# Mutating an antibody Fv against a winged helix-turn-helix regulator

The target was a winged helix-turn-helix transcriptional regulator from unclassified Caldilineaceae, possibly one domain of it: MAPVRRSRDVSVPELSEEPVSESSAKRNATDAATVSLAAAFKAVGHPVRLKILELLSRQSGPMCVCHIESNFVLSQPTISHHLRLLRRAGLVVSERRGTWIYYSTAKEGVATLQQFLNLIMPDHGEHTHGIPN

The starting antibody Fv was: VH: QVQLQESGPGLVKPSETLSLTCTVSGYTNEFLVLWNWIRQPFGKGLEWMGYISGLGYTRFNPSLKNRVTISRDTSKNQFSLKLSSVTAADTAVYYCARRFSPYESHYWGQGTTVTVSS VL: DIQMTQSPSSLSASVGDRVTITCRASQDVDDDLNWYQQKPGKAPKLLIYYADNLESGVPSRFSGSGSGTDYTFTISSLQPEDIATYFCQQSFLVPYTFGGGTKLEIK

Predicted structure:
């Protein structure tokens, strides 16, 4: 899971207790994997962060923070804030190369989101001939 | 609920490969879970060695990347560490650890001591 | 690599005392700073993440603060069960590095 694990982002510790009504608390006990998946989607769900991820995906390697910032009409603190949210969600990784910090997409996080979307993808069977198997 | 247990030989000869397994019980295969190896030489600090994700993606400490391999066996709920070409400097307690963030570790195994000695 | 310097390396205090441990990073770690407790013969246990967030189930006497390169861990009223070694760890840059630890003892 990305670094995102806040008490304010998780209203039910998985531990999470029985604050909800009745036995549904046991059945609705928050799975930690579901909580972290939701947090990762929340981190992607912002126009600036989507653009940062798109920008990084077009590079053949990591991109320095200064170059990322030059692609936006936003202040350096604002871009750094969005990068922090993406990093804590496990969607980017930072590394030092020389004197600069570089960012790249984190395959482990992005692939997880991709796999979930594929899992819930509806079947296109309305226009599919034959359903052999 | 989740429990981790390290296993493997406690003694390894110099120049050989250290091989450890972490067995996970209680629950496994969460999408955003990272399975870490961390070691602690006696009386010294902790060193992050690397992780493997639930989907098989790995990252390693650059100082170890030429010697370290982390792999998983989902059928046995296990993930493994191999460290090649060991020396006395690799003598340490080795921990496996599970977390949903690549940077924090919430559940840790008990640790296993590996001594590198002739 | 980001060097993490803890001070003091050891500390003796009485039950009920306020205990403060500091961690200095060789560069800004953007509040991606964690605190762990390790009791003798045991694995570390996460107490504080992202500089000031208390992990679930950790007593409220533990807290963290700081930003940039300078971080502080505090026990507001020391209890006998708090005897342990405490470590900070940055999670901003690979490799994720730990401080050298602070051994806490009861007088």
């Amino acid at each position: 899971m990305a670094p995102v694990r806040r008490s304010r982002d998780v209203s039910v510790p998985e531990l999470s207790e029985e604050p909800v009504s009745e036995s549904s608390a046991k059945r609705n006990a928050t799975d930690a994997a579901t909580v972290s998946l939701a947090a990762a989607f929340k981190a992607v769900g912002h126009p600036v962060r989507l653009k940062i991820l798109e920008l990084l995906s077009r590079q053949s390697g990591p991109m320095c923070v200064c170059h990322i910032e030059s692609n936006f009409v936003l202040s350096q603190p604002t871009i750094s804030h969005h990068l922090r949210l993406l990093r804590r969600a496990g969607l980017v990784v930072s590394e030092r190369r020389g004197t600069w910090i570089y960012y790249s997409t984190a395959k482990e996080g992005v692939a997880t989101l991709q796999q979930f979307l594929n899992l819930i993808m509806p079947d296109h069977g309305e226009h599919t001939h034959g359903i052999p198997n | 609920q989740v429990q981790l247990q390290e296993s493997g030989p406690g003694l390894v000869k110099p120049s050989e490969t250290l091989s450890l397994t972490c067995t996970v019980s209680g629950y496994t295969n969460e999408f955003l879970v990272l399975w870490n190896w961390i070691r602690q030489p006696f009386g010294k600090g902790l060193e992050w060695m690397g992780y493997i994700s639930g989907l098989g993606y790995t990252r390693f400490n650059p100082s170890l990347k030429n010697r370290v391999t982390i792999s998983r066996d989902t059928s046995k709920n296990q993930f493994s560490l191999k460290l090649s070409s060991v020396t006395a400097a690799d003598t340490a307690v080795y921990y496996c650890a599970r977390r949903f963030s690549p940077y924090e570790s919430h559940y840790w195994g008990q640790g296993t001591t590996v001594t590198v000695s002739s | 690599d980001i060097q993490m310097t803890q001070s003091p390396s050891s500390l003796s205090a009485s039950v009920g005392d306020r205990v403060t441990i500091t961690c200095r990073a060789s560069q800004d770690v953007d509040d991606d700073l964690n605190w762990y407790q390790q009791k003798p013969g045991k694995a570390p246990k996460l107490l504080i993440y992202y500089a000031d967030n208390l992990e679930s189930g950790v007593p409220s006497r533990f807290s963290g603060s700081g930003s940039g390169t300078d971080y502080t861990f505090t026990i507001s009223s020391l209890q006998p069960e708090d005897i342990a070694t405490y470590f900070c760890q940055q999670s901003f840059l690979v490799p994720y590095t730990f401080g050298g630890g602070t051994k806490l003892e009861i007088k």

All structures and outcomes described here were computed from models of the complex, not measured. Numbering runs sequentially along each chain.

The site had two sides. The heavy chain lay against the target's helices around Ala32–Leu37 and Lys107–Gln115. The light chain met the target's Arg84, Arg87 and Arg88 with aspartates, and its CDR-L3 rested on strand residues Ser94, Glu95 and Ile101.

## Round 1: heavy-chain S101G, light-chain Y50L

Heavy-chain Ser101 had no stable contact, while light-chain Tyr50 packed against target Arg88. The pair produced a large predicted loss. No reliable pose emerged, so the cause was unclear, and the starting Fv remained the working design.

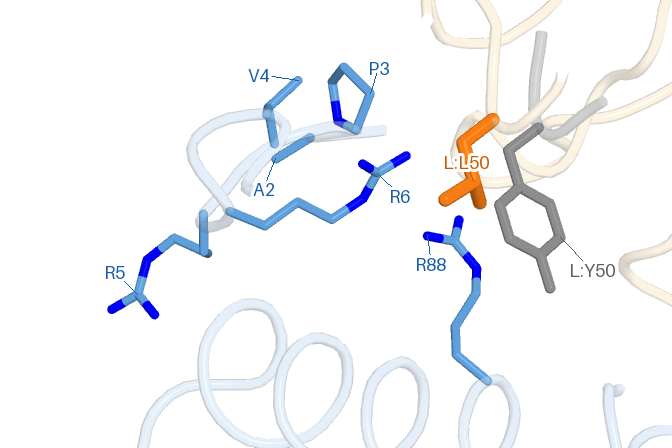
Light-chain Y50L with target Arg5, Arg6 and Arg88, showing the old side chain in gray, the new in orange and the target's residues in blue. The close-ups each come from a single predicted structure, whose polar contacts are dashed; the text counts only contacts that most of the models share.

## Round 2: heavy-chain Y57W/F100L

Tyr57 lay against target Lys107, Glu108 and Ala111, and Phe100 against Ala32 and Ala33. Predicted affinity decreased, and both mutations were dropped. The model was too uncertain to show whether the bulkier tryptophan or the smaller leucine was responsible.

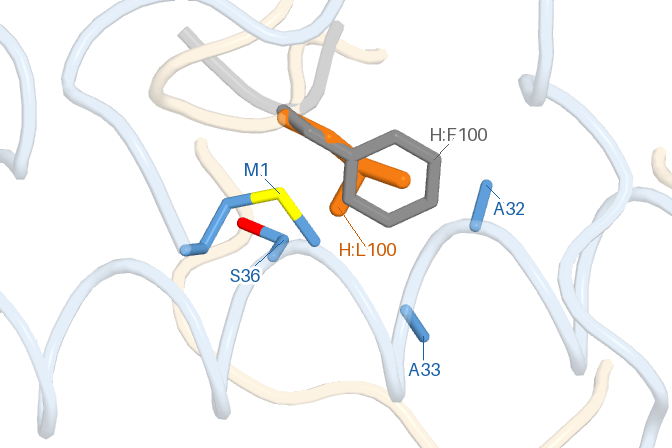
Heavy-chain F100L with target Ala32, Ala33 and Ser36.

## Round 3: heavy-chain Y57L/Y103A

These mutations removed two aromatic rings: Tyr57, beside target Lys107 and Glu108, and Tyr103, against target Arg87. The modelled interface deteriorated sharply, and the pair was discarded. Lost packing is a plausible cause, though there was no dependable pose to inspect.

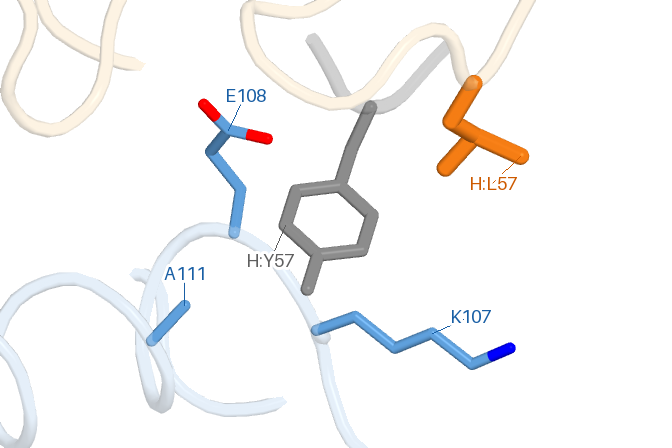
Heavy-chain Y57L with target Lys107, Glu108 and Ala111.

## Round 4: heavy-chain Y57V/F100L, light-chain F92P

Besides the helix contacts of heavy-chain Tyr57 and Phe100, this round altered light-chain Phe92, which packed against target Arg87 and Ile101 and hydrogen-bonded through its backbone to Ser94. The set was expected to hurt badly and was rejected. Again the pose was unresolved. Proline lacks an amide hydrogen and could have disturbed the backbone pairing, but any of the mutations might have contributed.

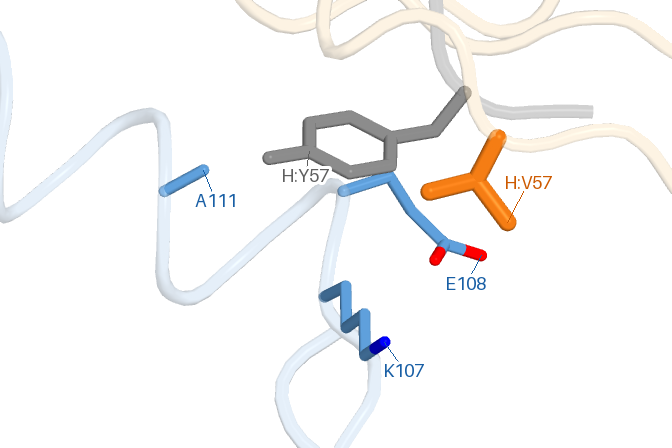
Heavy-chain Y57V, laid onto the earlier design's pose, with target Lys107, Glu108 and Ala111.

## Round 5: light-chain Y50Q/L93M

Tyr50 touched target Arg88, and Leu93 touched Ser94, Glu95 and Ile101. Predicted affinity hardly moved, so neither mutation was kept. Gln50 still packed against Arg88, suggesting that a ring was not essential there, while Met93 exchanged the target's Ile101 for Arg96.

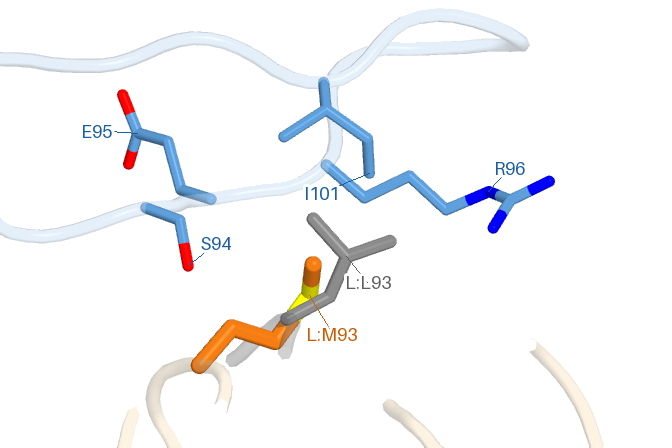
Light-chain L93M with target Ser94, Glu95, Arg96 and Ile101.

## Round 6: heavy-chain L32F/S101F, light-chain D31G

Heavy-chain Leu32 touched target Leu37 and Thr112, and Ser101 made no lasting contact. Light-chain Asp31 had a backbone hydrogen bond to target Arg88. Predicted affinity increased, and this became the working design.

In a shifted pose, Phe32 reached target Ser36, Leu37, Ala40, Gly109, Thr112 and Leu113. Phe101 packed against Ala89 and Gly90, with its backbone bonded to Ser36, whereas Gly31 only grazed Arg88. The rings probably covered these small and nonpolar residues more fully, although no mutation was tested alone.

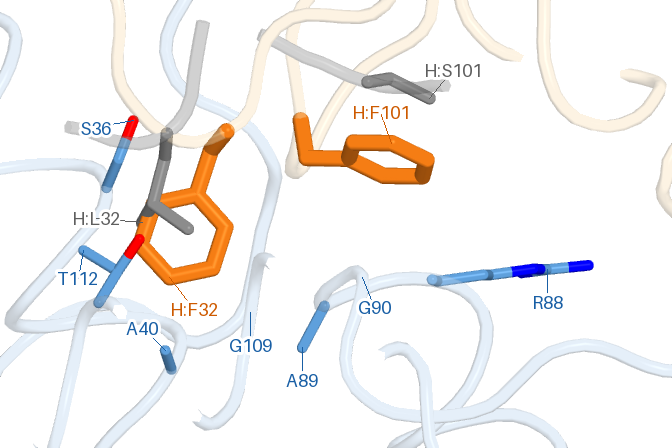
Heavy-chain L32F/S101F with target Ser36, Ala40, Ala89, Gly90, Gly109 and Thr112.

## Round 7: heavy-chain G54Y, light-chain E55K

Heavy-chain Gly54 had a backbone hydrogen bond to target Glu108, and light-chain Glu55 had no regular partner. The modelled interface was about as good as before, and the working design stood. Tyr54 kept the same bond and Lys55 merely brushed target Glu14, so the new side chains apparently added little.

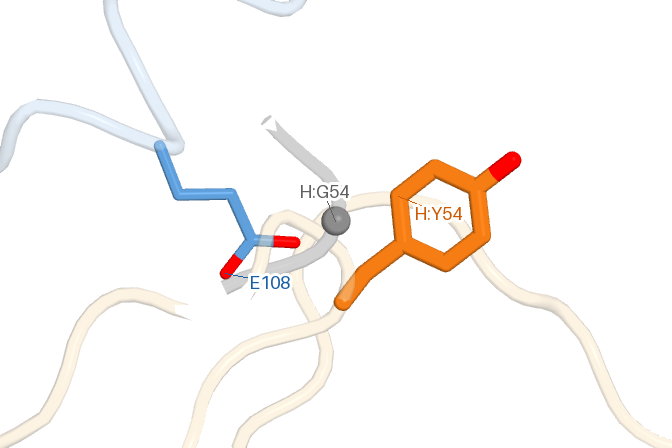
Heavy-chain G54Y with target Glu108.

## Round 8: heavy-chain L55D, light-chain E55Q

Heavy-chain Leu55 packed against target Glu108, while light-chain Glu55 remained unengaged. There was no appreciable predicted change, and neither mutation was retained. Asp55 only skimmed target Ala111, Thr112 and Gln115, and Gln55 found no partner. Heavy-chain Tyr51 replaced Ser53 in bonding to Glu108, perhaps compensating for the lost packing.

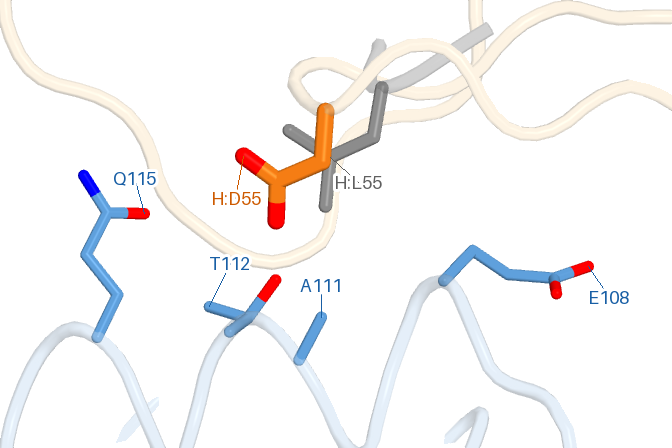
Heavy-chain L55D with target Glu108, Ala111, Thr112 and Gln115.

## Round 9: heavy-chain G54Y/F100Q

Gly54 still bonded to target Glu108, and Phe100 by now rested on Ser36. The result was a predicted gain, and both mutations were carried forward.

Gln100 hydrogen-bonded to target Ser36 and the backbone of Ala32, polar groups that a phenyl ring cannot satisfy. Tyr54 packed against Glu108 and bonded to its backbone and to Thr112. Since G54Y had appeared in a neutral pair in round 7, glutamine seemed the likelier contributor.

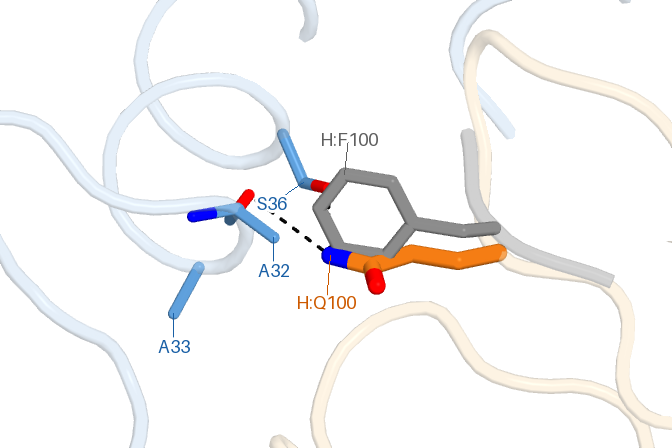
Heavy-chain F100Q with target Ala32, Ala33 and Ser36.

## Round 10: heavy-chain F31Y/F101S

Phe31 touched target Thr112, while Phe101 covered Ala89 and Gly90 and made a backbone bond to Ser36. The modelled interface deteriorated, and the pair was set aside. Tyr31 added contacts with target Ala33 and Leu37. Ser101 kept the backbone bond but lost the packing, and Gln100 lost its bond to target Ala32. Uncovering the Ala89–Gly90 patch may have been the main cost.

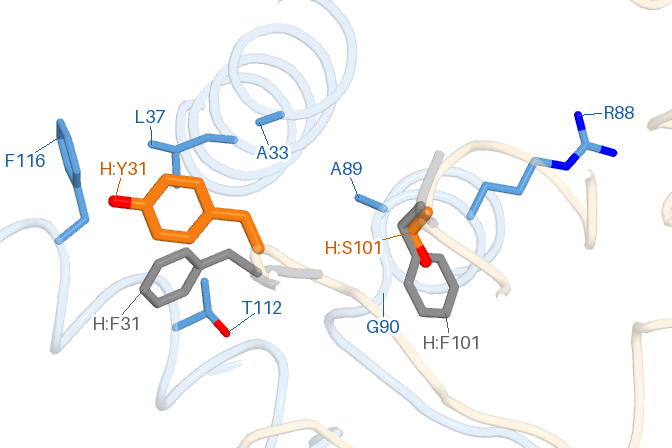
Heavy-chain F31Y/F101S, with the old binder laid onto the new pose, and target Ala33, Leu37, Ala89, Gly90 and Thr112.

## Round 11: heavy-chain N29D/F32L/Q100V

Asn29 touched target Ala33, Phe32 sat between the helices carrying Leu37 and Thr112, and Gln100 bonded to Ala32 and Ser36. Together the mutations were expected to hurt, and none was adopted. Asp29 kept its contact, but Leu32 no longer reached target Leu37 or Ala40, and Val100 could not form the side-chain hydrogen bonds. Heavy-chain Tyr54 also lost its contacts. Poorer filling and lost polar pairing could both have mattered.

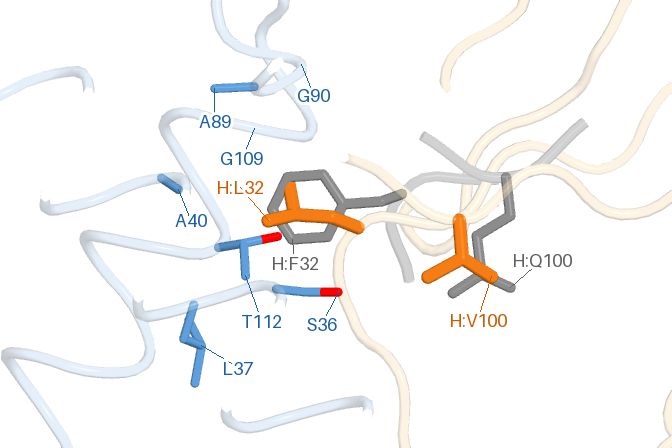
Heavy-chain F32L/Q100V with target Ser36, Leu37, Ala40, Gly109 and Thr112.

## Round 12: heavy-chain F101L, light-chain Y50F/F92D

Heavy-chain Phe101 covered target Ala89 and Gly90. Light-chain Tyr50 lay against target Arg88, and Phe92 against Arg87 and Ile101. Predicted affinity decreased steeply, leaving the working design in place. A carboxylate may suit the Ile101 surface poorly, but without a trustworthy pose that remained a guess.

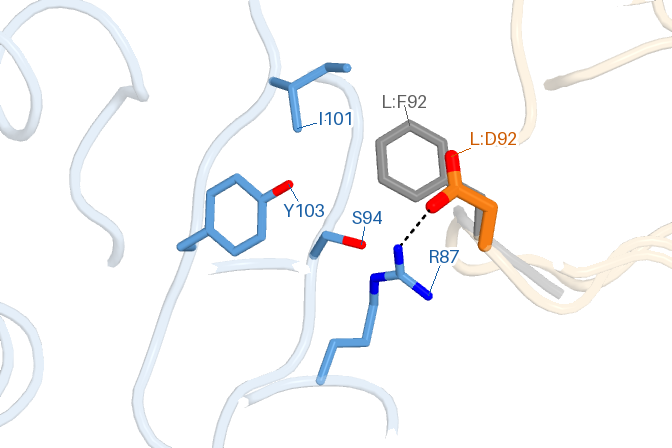
Light-chain F92D with target Arg87, Ser94, Ile101 and Tyr103.

## Round 13: heavy-chain F31Y/Y54G

Phe31 packed against target Thr112, and Tyr54 bonded to both Glu108 and Thr112. Predicted affinity was essentially unchanged, and the variant was not taken up. Tyr31 kept its contact, while Gly54 made none consistently. This suggested that Tyr54 was dispensable, and it pointed further toward F101S in round 10.

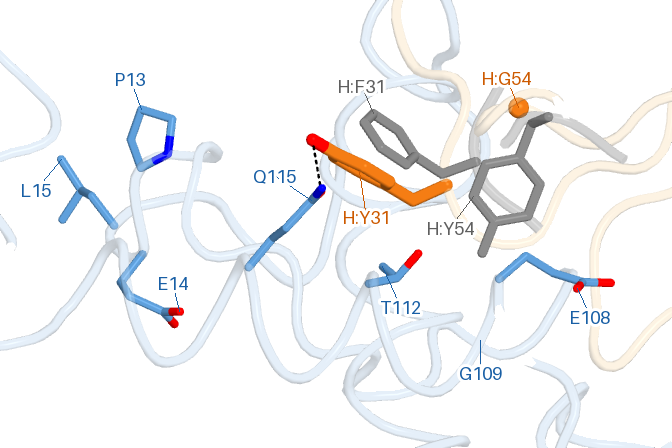
Heavy-chain F31Y/Y54G with target Glu108, Gly109, Thr112 and Gln115.

## Round 14: heavy-chain E30I, light-chain L93V

Heavy-chain Glu30 no longer had a persistent contact, and light-chain Leu93 packed against target Ser94, Glu95 and Ile101. The modelled interface improved, giving a new working design.

Ile30 scarcely touched target Glu108 and Val93 kept the same partners, so their own contacts explained little. As the pose shifted, light-chain Val94 gained a backbone pairing with target Ser94, light-chain Asp1 bonded to Arg96, and heavy-chain Arg59 bonded to Ser104. Heavy-chain Tyr54 disengaged. Valine's preference for extended conformations may have helped the loop settle against the strand.

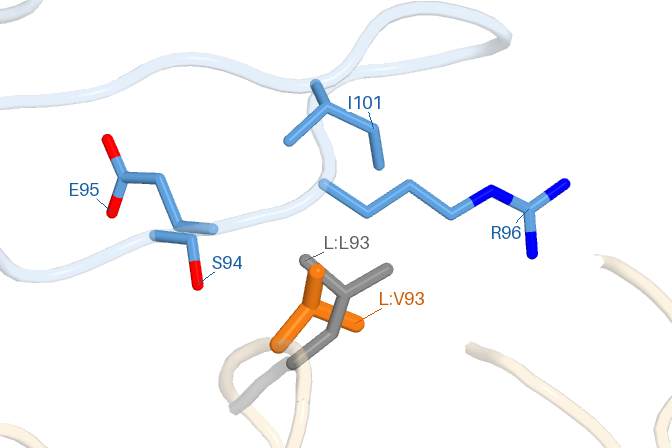
Light-chain L93V with target Ser94, Glu95, Arg96 and Ile101.

## Round 15: heavy-chain W35F/Y103F

Trp35 had no sustained target contact, and Tyr103 now packed against target Val35. The prediction stayed level, and neither mutation was kept. Phe35 likewise found no partner, while Phe103 preserved the packing, implying that the hydroxyl mattered little.

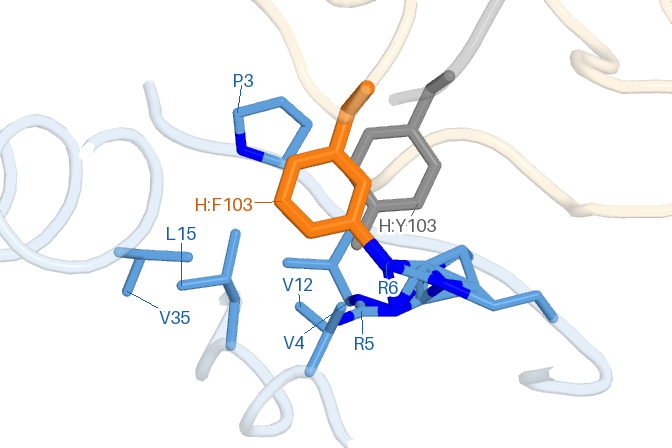
Heavy-chain Y103F with target Val12, Leu15 and Val35.

## Round 16: heavy-chain N29S/F31D, light-chain V94L

Heavy-chain Asn29 touched target Ala33, and Phe31 touched Thr112. Light-chain Val94 paired backbones with target Ser94 and Arg96 and packed against Glu95. The set was expected neither to help nor to hurt, and was left out. Ser29 receded from Ala33 as Asp31 moved onto it. Leu94 kept the Ser94 pairing and packed against target Val93, perhaps offsetting heavy-chain Arg59's lost bonds to Glu95 and Ser104.

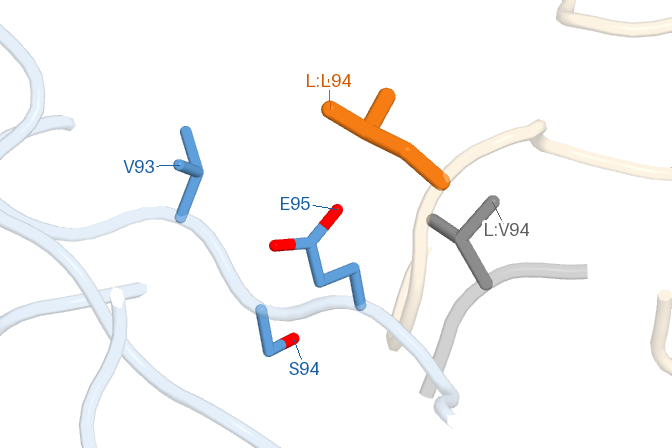
Light-chain V94L with target Val93, Ser94 and Glu95.

## The final design

The best design overall came from round 14: VH: QVQLQESGPGLVKPSETLSLTCTVSGYTNIFFVLWNWIRQPFGKGLEWMGYISYLGYTRFNPSLKNRVTISRDTSKNQFSLKLSSVTAADTAVYYCARRQFPYESHYWGQGTTVTVSS VL: DIQMTQSPSSLSASVGDRVTITCRASQDVDGDLNWYQQKPGKAPKLLIYYADNLESGVPSRFSGSGSGTDYTFTISSLQPEDIATYFCQQSFVVPYTFGGGTKLEIK

It carried heavy-chain E30I/L32F/G54Y/F100Q/S101F and light-chain D31G/L93V. Its predicted gain over the start was large, although confidence in the modelled interface was only moderate.

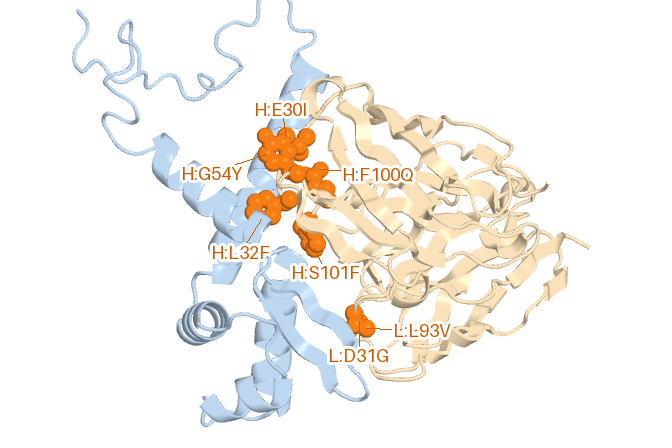
The final complex, with the target in pale blue, the binder in pale orange and side chains that differ from the start as orange spheres.

## What this target wants from a binder

On the heavy chain, the predictions favor phenylalanine at 32, between the target's Leu37 and Thr112, and at 101, over Ala89 and Gly90. They also favor a hydrogen-bonding side chain such as glutamine at 100, beside target Ser36 and the Ala32 backbone.

On the light chain, the favored models use Asp30 and Asp32 to pair with the target's Arg84, Arg87 and Arg88, although these aspartates were never varied. Phe92, Val93 and Val94 supply packing and backbone hydrogen bonds along the target's Ser94–Arg96 strand.

The predictions argue against shrinking heavy-chain Phe32 or Phe101, putting small aliphatic residues at heavy-chain 100, or replacing heavy-chain Tyr57 or light-chain Phe92. Each such change accompanied a predicted loss, though always alongside other mutations. Heavy-chain positions 31, 54 and 55 appeared more forgiving.